The target was a short chain oxidoreductase from leotiomyceta.

Target sequence: MSTILITGGGRGIGYELAKQLVRLPASEVALVLVTARGPSKLLDGLVAASAGRVLRFHCEATDEQSVQAFAAELDTKLGGKGVDILVNNIGVMPITEGGMHALDAAELLSTFDINVVSAHRMTVAMIPLLQKGSGKKIANVSTPLGSIEYASRYTWLSTPAYKVTKAAMNMMTAQYALDLGKQGFTVVAVSPGWLQTDMGSKDADLDVDTGVSALRNLILSTKEDANGKFFNIHVPGWENAKGPNQYDGAEIPW

Starting minibinder: ERRRYYRLTRAQARRMFDRMIEQYGLDDVYALFRVDDDEDAAFLRFQFFLAFNFGVDVDDDDFEFV

A model of the two together, with the target as the first chain:
Amino acid sequence: MSTILITGGGRGIGYELAKQLVRLPASEVALVLVTARGPSKLLDGLVAASAGRVLRFHCEATDEQSVQAFAAELDTKLGGKGVDILVNNIGVMPITEGGMHALDAAELLSTFDINVVSAHRMTVAMIPLLQKGSGKKIANVSTPLGSIEYASRYTWLSTPAYKVTKAAMNMMTAQYALDLGKQGFTVVAVSPGWLQTDMGSKDADLDVDTGVSALRNLILSTKEDANGKFFNIHVPGWENAKGPNQYDGAEIPW
Amino acid sequence: ERRRYYRLTRAQARRMFDRMIEQYGLDDVYALFRVDDDEDAAFLRFQFFLAFNFGVDVDDDDFEFV
């Protein structure tokens, strides 16, 4: 029975992950907690349909006071219970067509604040509640784009601020794994993969549900031997896919 | 949290797509986008791929949805 916090659950992968988690029996996932900065009709609908199993909280993760207020509100709401899994999912991917040398320093700095420092603020604030929980798991949503070893694979995608900040997220994952590992924490980086939809064909659609279910399974299945590692999702039939990514569930190099 | 945080013109998206082809080879890009020797179809699917995976919207004036 797990209580799971997902940051940035108002849209995209965070919203879908919350939806996929609450589909599991309450005996496996008792409570899904979601932060969002602003309104989300999708999230409101999920909360309303969840019979109290999905709770939404306001949090601006770039604002220390907002993070502290959220942590205090959540502690009160949980009534002395803890959180078992933290999923750090907030991120942005600015496009810089000219590549690294064309990236404004201010944009790099603000991307660091959103992609890295916000996850750090949330993690520090959540440690007391994670210590009360039994799962003691932190999953940081990363990407092969942040792999230094794989850097030359993705030159077509001109996102240097994202790539730099996800490499920083990967190192921060390793540092938290070293720092918290003796307390029984499992701290991992996970790649949600790239899913394709065939909007031009009614007979071929890459199901977002399939990819996010694989992410859910990865997050739930990691054990202490995963601590300090970076994993791809496993999607059956995609282990040997053509193109930039194979979804074989293997470790991704840093 | 904003819808369409990142936008590209059609020309910018095309340049990115051409770089993808240069890096992976045309046959692998066709396989990725599940097309058979149809570069225009591959580019259309590339635009959907950007929108879905990265929240990148290609200029609506240059892009048609069915």

All structures and outcomes were computed rather than measured, with each effect judged by comparing predicted interfaces.

## Mutant 1: M16L

Binder Met16, in the first helix, rested against target Ile95, Trp156 and Leu157. Given M16L, the mutant was expected to surpass the starting design in binding, and it became the template for further mutations. Leucine retained only the Trp156 and Leu157 contacts, so its advantage may have come from lower flexibility or from new hydrogen bonds elsewhere.

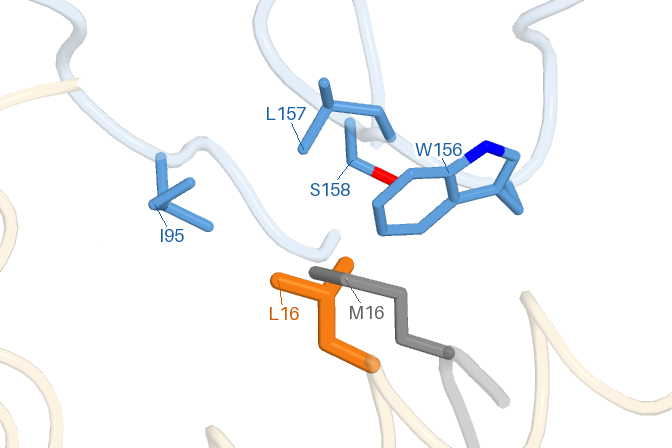
M16L beside target Ile95, Trp156 and Leu157, with the old side chain gray, the new one orange and target residues blue. In every panel, a dashed line is a polar contact in that particular model; some don't hold up in repeat predictions, and the text doesn't count them.

## Mutant 2: N53F

Binder Asn53, in the third helix, touched target Trp194 and hydrogen-bonded to the Leu195 backbone. Engineered into the template, N53F tightened predicted binding and was kept. The ring met target Ile13, Trp194 and Gln196, probably burying enough nonpolar surface to outweigh the lost hydrogen bond.

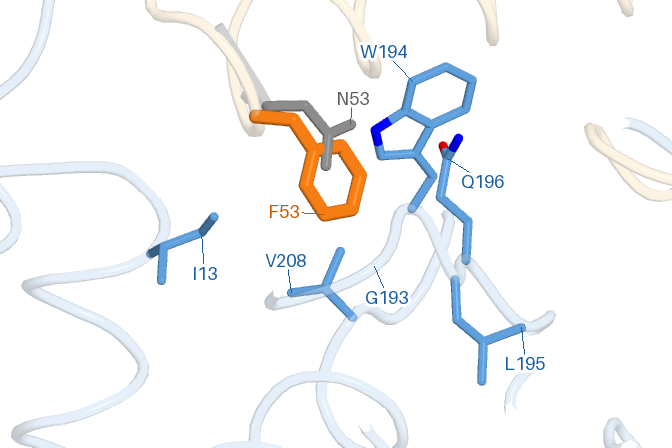
N53F among target Ile13, Trp194, Leu195 and Gln196.

## Mutant 3: Y5L and R34G

In the binder's loops, Tyr5 touched target Glu107, while Arg34 lay against target Thr197 and Trp238 and formed a salt bridge with Asp198. Introducing Y5L and R34G brought a decline in predicted binding. Leucine found no stable partner and glycine only grazed Asp198, so either loss could have been responsible.

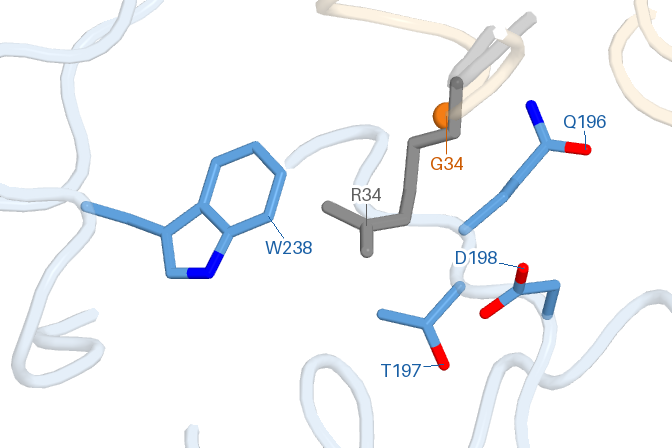
R34G near target Thr197, Asp198 and Trp238.

## Mutant 4: Y5H and R15K

Binder Tyr5 contacted target Glu107, and binder Arg15, in the first helix, paired with target Glu97. With Y5H and R15K, the modelled interface bound about as well, and the template stood. Lysine preserved the salt bridge, while histidine hydrogen-bonded to target Arg11, apparently an even trade.

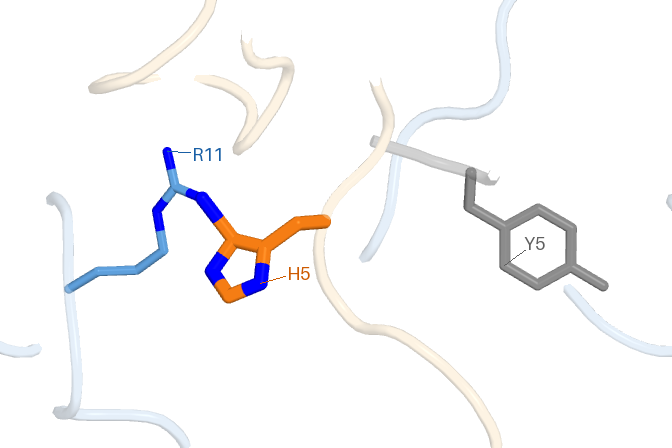
Y5H beside target Arg11, with the old binder overlaid on the new pose.

## Mutant 5: F49Y

Binder Phe49, in the third helix, leaned on target Trp194. Given F49Y, the mutant was expected to fall far short of the template in binding. It could not be placed reliably on the target, perhaps because the added hydroxyl would have been buried without a partner.

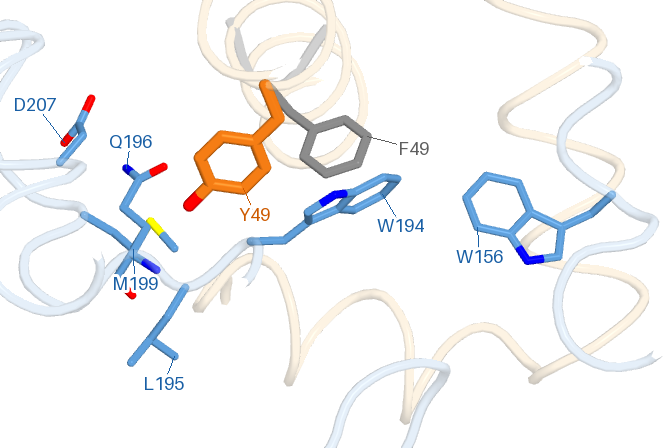
F49Y near target Trp156, Trp194 and Gln196.

## Mutant 6: F52P and F53N

Binder Phe52 touched target Gly12, Ile13, Glu16, Val208 and Val212, and its neighbour Phe53 met target Ile13, Trp194 and Gln196. Together, F52P and F53N greatly loosened predicted binding. No trustworthy pose emerged. Two rings were gone and proline may have distorted the third helix, but these effects could not be separated.

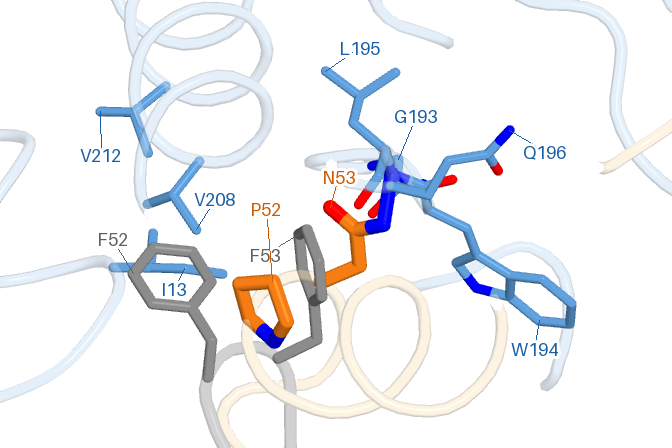
F52P and F53N near target Ile13, Trp194, Val208 and Val212.

## Mutant 7: F54Y

Binder Phe54, in the third helix, nestled among target Met93, Leu145, Leu157, Tyr162 and Trp194. Introducing F54Y produced a steep decline in computed binding. The binder's placement became uncertain, plausibly because this largely nonpolar pocket could not accommodate a hydroxyl.

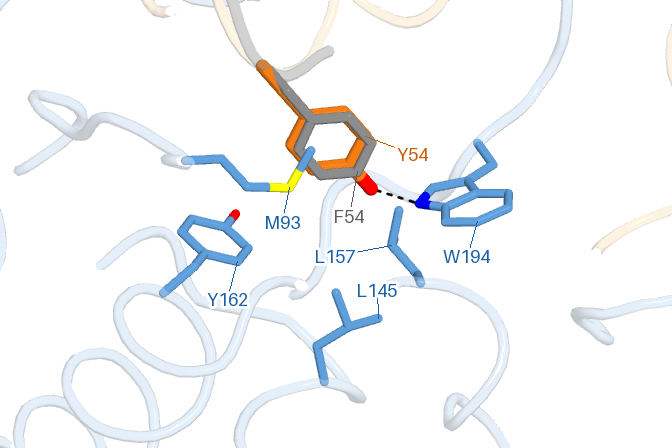
F54Y among target Met93, Leu145, Leu157, Tyr162 and Trp194.

## Mutant 8: R15P

Binder Arg15 formed a salt bridge with target Glu97. For the R15P mutant, the modelled interface bound far worse. The bridge vanished, as did a hydrogen bond from binder Gln23 to the target's Thr155 backbone. Proline lacks an amide hydrogen, so it probably disturbed the helix besides removing the charge.

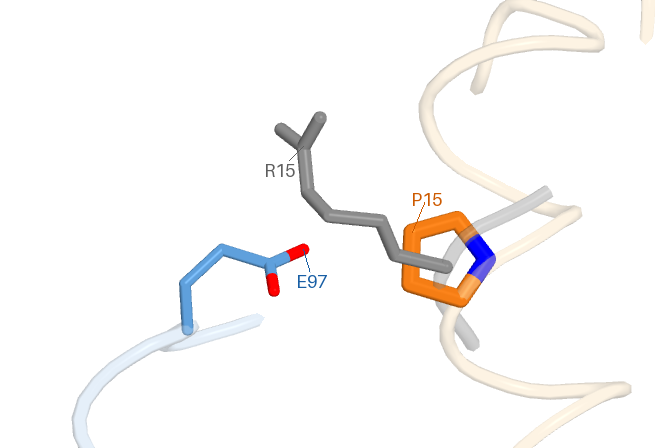
R15P opposite target Glu97.

## Mutant 9: R3D and R4Y

Arg3 and Arg4, in the binder's N-terminal loop, had no lasting contact with the target. Given R3D and R4Y, the mutant was expected to surpass the template in binding, and both were carried forward. Aspartate hydrogen-bonded to the backbone of target Gly10 and Arg37. Tyrosine settled against target Arg37, Thr62, Ile90 and Ile114, with hydrogen bonds to Glu60 and the Ala61 backbone. The pair seemed to turn an idle loop into an anchor.

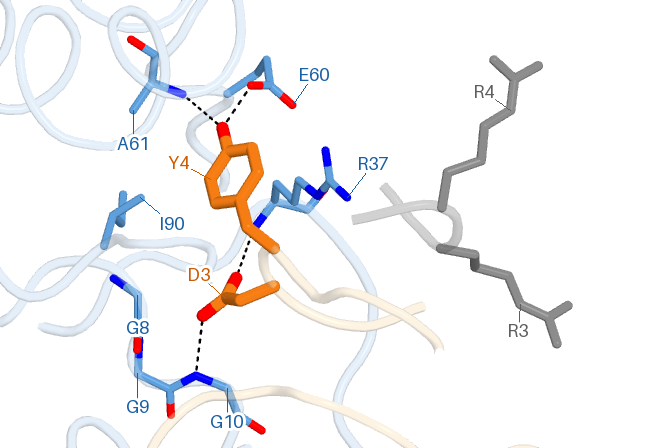
R3D and R4Y near target Gly10, Arg37, Glu60 and Ile90, with the old binder overlaid on the new pose.

## Mutant 10: E1L and F54I

Binder Glu1 skimmed target Gly38 and Pro39, while binder Phe54 filled its nonpolar pocket. Built into the template, E1L and F54I sharply weakened predicted binding. Leucine only brushed target Glu60, and isoleucine kept just Met93 of the pocket. An underfilled pocket was the likelier cause, although neither mutation was tested alone.

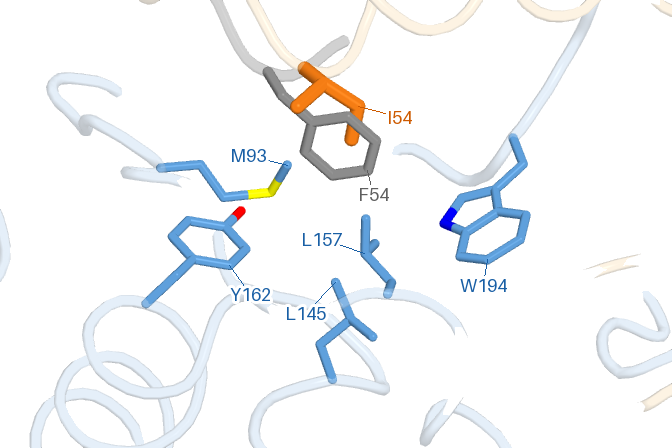
F54I among target Met93, Leu145, Tyr162 and Trp194.

## Mutant 11: A51F

The backbone of binder Ala51, in the third helix, hydrogen-bonded to target Arg11. Introducing A51F led to poorer predicted binding. Phenylalanine hardly engaged Arg11, and binder Asp57 lost its salt bridge to that residue, suggesting that the ring had displaced the arginine.

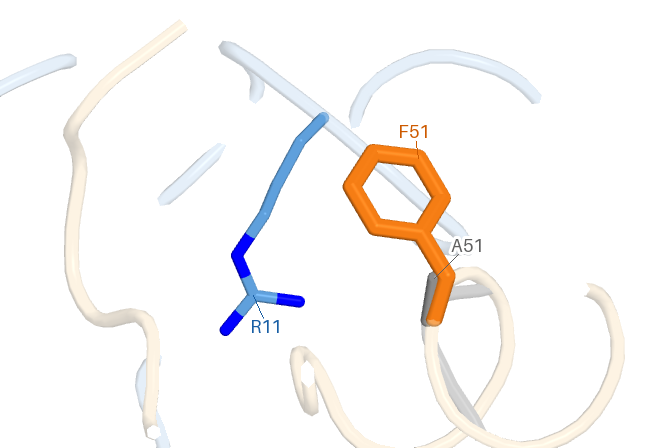
A51F beside target Arg11.

## Mutant 12: F53N

Binder Phe53 lay against target Ile13, Gly193, Trp194 and Gln196. With the reversion F53N, the modelled interface bound worse. Asparagine recovered its hydrogen bond to the target's Leu195 backbone but did not reach Ile13, again suggesting that nonpolar coverage mattered more here.

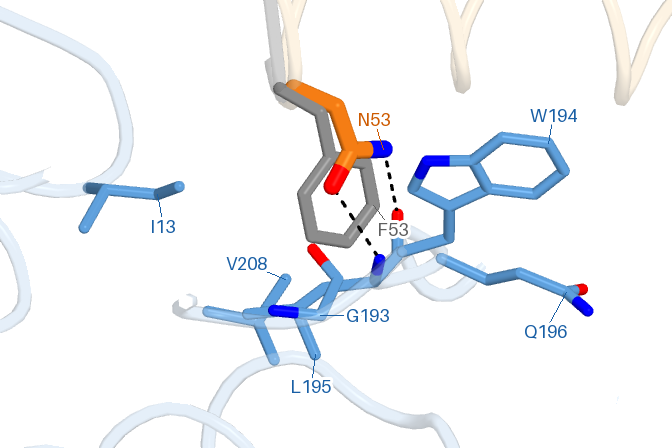
F53N among target Ile13, Gly193, Trp194 and Leu195.

## Mutant 13: R2S and L32M

Binder Arg2 only grazed target Arg37 and Pro39, and binder Leu32, in the second helix, scarcely reached target Trp194 and Gln196. Given R2S and L32M, the mutant was expected to outdo the template in binding, and it took its place. Serine hydrogen-bonded to the backbone of target Gly8 and Arg11, while methionine rested on Trp194. Either could have helped, as could removing a positive charge near Arg37.

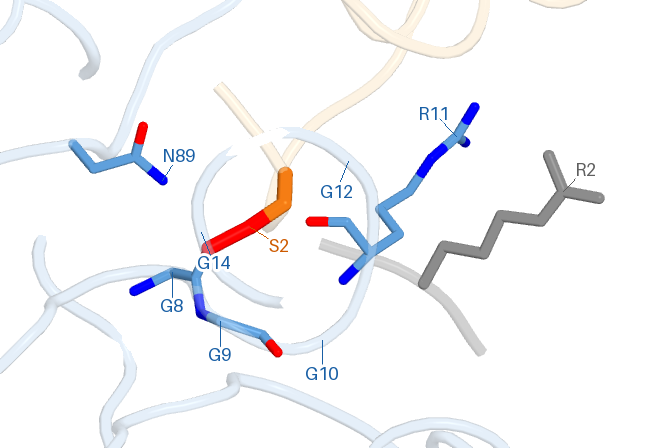
R2S near target Gly8, Gly10 and Arg11, with the old binder overlaid on the new pose.

## Mutant 14: Y6V

Binder Tyr6, in the first strand, covered target Met93, Pro94 and Ile95 and hydrogen-bonded to the Ile95 backbone. Engineered into the template, Y6V roughly preserved predicted binding but was not adopted. Valine made only glancing contacts, which left the tolerance unexplained.

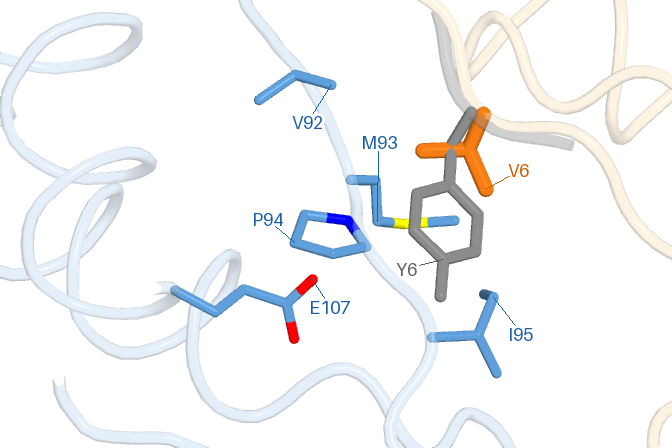
Y6V beside target Met93, Pro94 and Ile95.

## Mutant 15: Y6V and F53N

Binder Tyr6 lay along target Met93 to Ile95, and binder Phe53 touched a patch including target Ile13, Trp194 and Val208. Introducing Y6V and F53N gave a decline in computed binding. Valine again made little contact, and asparagine turned to target Leu195. The single mutants pointed to F53N as the probable cause.

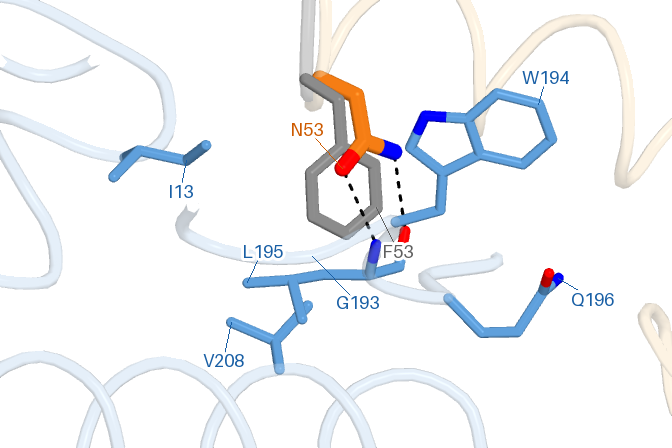
F53N near target Ile13, Trp194, Leu195 and Val208.

## Mutant 16: F49M and F52I

Binder Phe49 touched target Trp194, and binder Phe52 covered the surface around target Ile13 and Val208. With F49M and F52I, the modelled interface bound much as before, and the template stayed. Methionine kept the Trp194 contact, while isoleucine made a backbone hydrogen bond to Ile13. New contacts from binder Ser2 may have offset the lost packing.

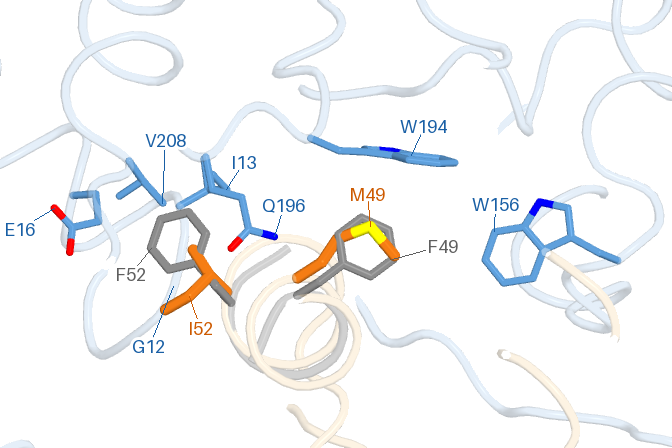
F49M and F52I near target Ile13, Trp194 and Val208.

## Mutant 17: F48R

Binder Phe48, in the third helix, had no consistent partner on the target. Given F48R, the mutant was expected to roughly equal the template in binding, and it was not kept. Arginine formed a salt bridge with target Asp205, whose benefit may have been cancelled by the cost of shedding water.

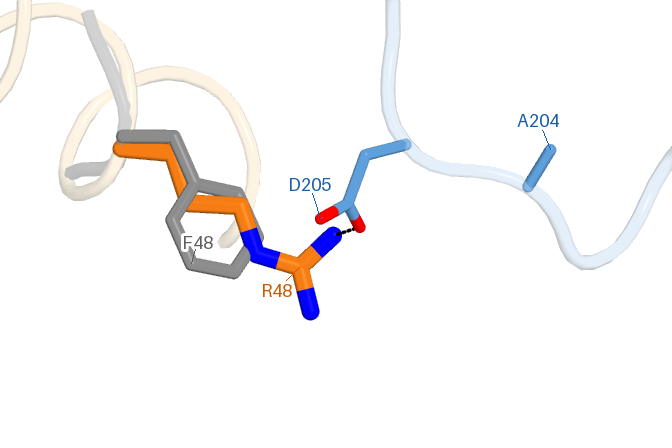
F48R beside target Ala204 and Asp205.

## Mutant 18: F48R and F53N

Binder Phe48 was largely unengaged, whereas binder Phe53 sat against target Ile13, Trp194 and nearby residues. Combined in the template, F48R and F53N greatly loosened predicted binding. Arginine now paired with target Asp198, asparagine bonded to the target's Leu195 backbone, and binder Asp3 and Tyr4 lost some contacts. The drop exceeded that for F53N alone, suggesting that the mutations were not independent.

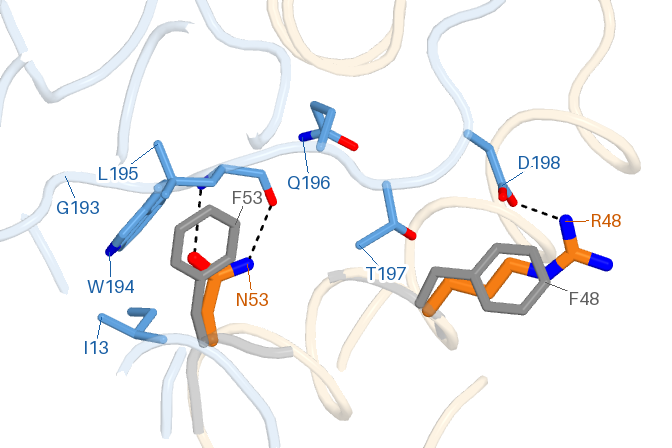
F48R and F53N near target Ile13, Trp194, Leu195 and Asp198.

## The final design

The best design was mutant 13, carrying R2S, R3D, R4Y, M16L, L32M and N53F. Its interface was confidently modelled and was predicted to bind far better than the starting one.

Final sequence: ESDYYYRLTRAQARRLFDRMIEQYGLDDVYAMFRVDDDEDAAFLRFQFFLAFFFGVDVDDDDFEFV

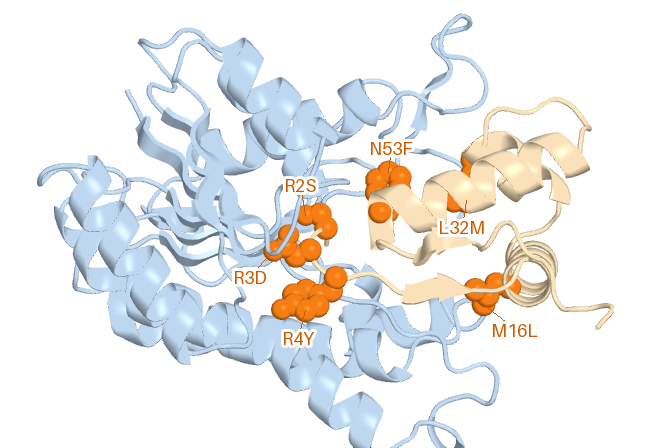
The final complex, with the target pale blue, the binder pale orange and side chains that differ from the start as orange spheres.

## What the predictions favored

The predictions favored nonpolar side chains on the binder's third helix, around target Trp194. Phenylalanine was the best residue tried at binder positions 53 and 54, while positions 49 and 52 tolerated methionine and isoleucine as a pair. In the first helix, leucine was preferred to methionine at position 16, and either arginine or lysine at position 15 could pair with target Glu97. Binder Arg19, Met20, Gln23 and Tyr24 gathered around target Trp156 but were never varied.

In the binder's N-terminal loop, the favored designs had small hydrogen-bonding residues at positions 2 and 3, near the target's glycine-rich loop and Arg37, and a tyrosine at position 4 reaching target Glu60. These and binder Met32 arrived through paired mutations, so their individual shares remained unknown.

The changes to avoid in the binder, by these predictions, were a hydroxyl on ring 49 or 54, asparagine at 53, a bulky ring at 51, and proline in the helices that met the target.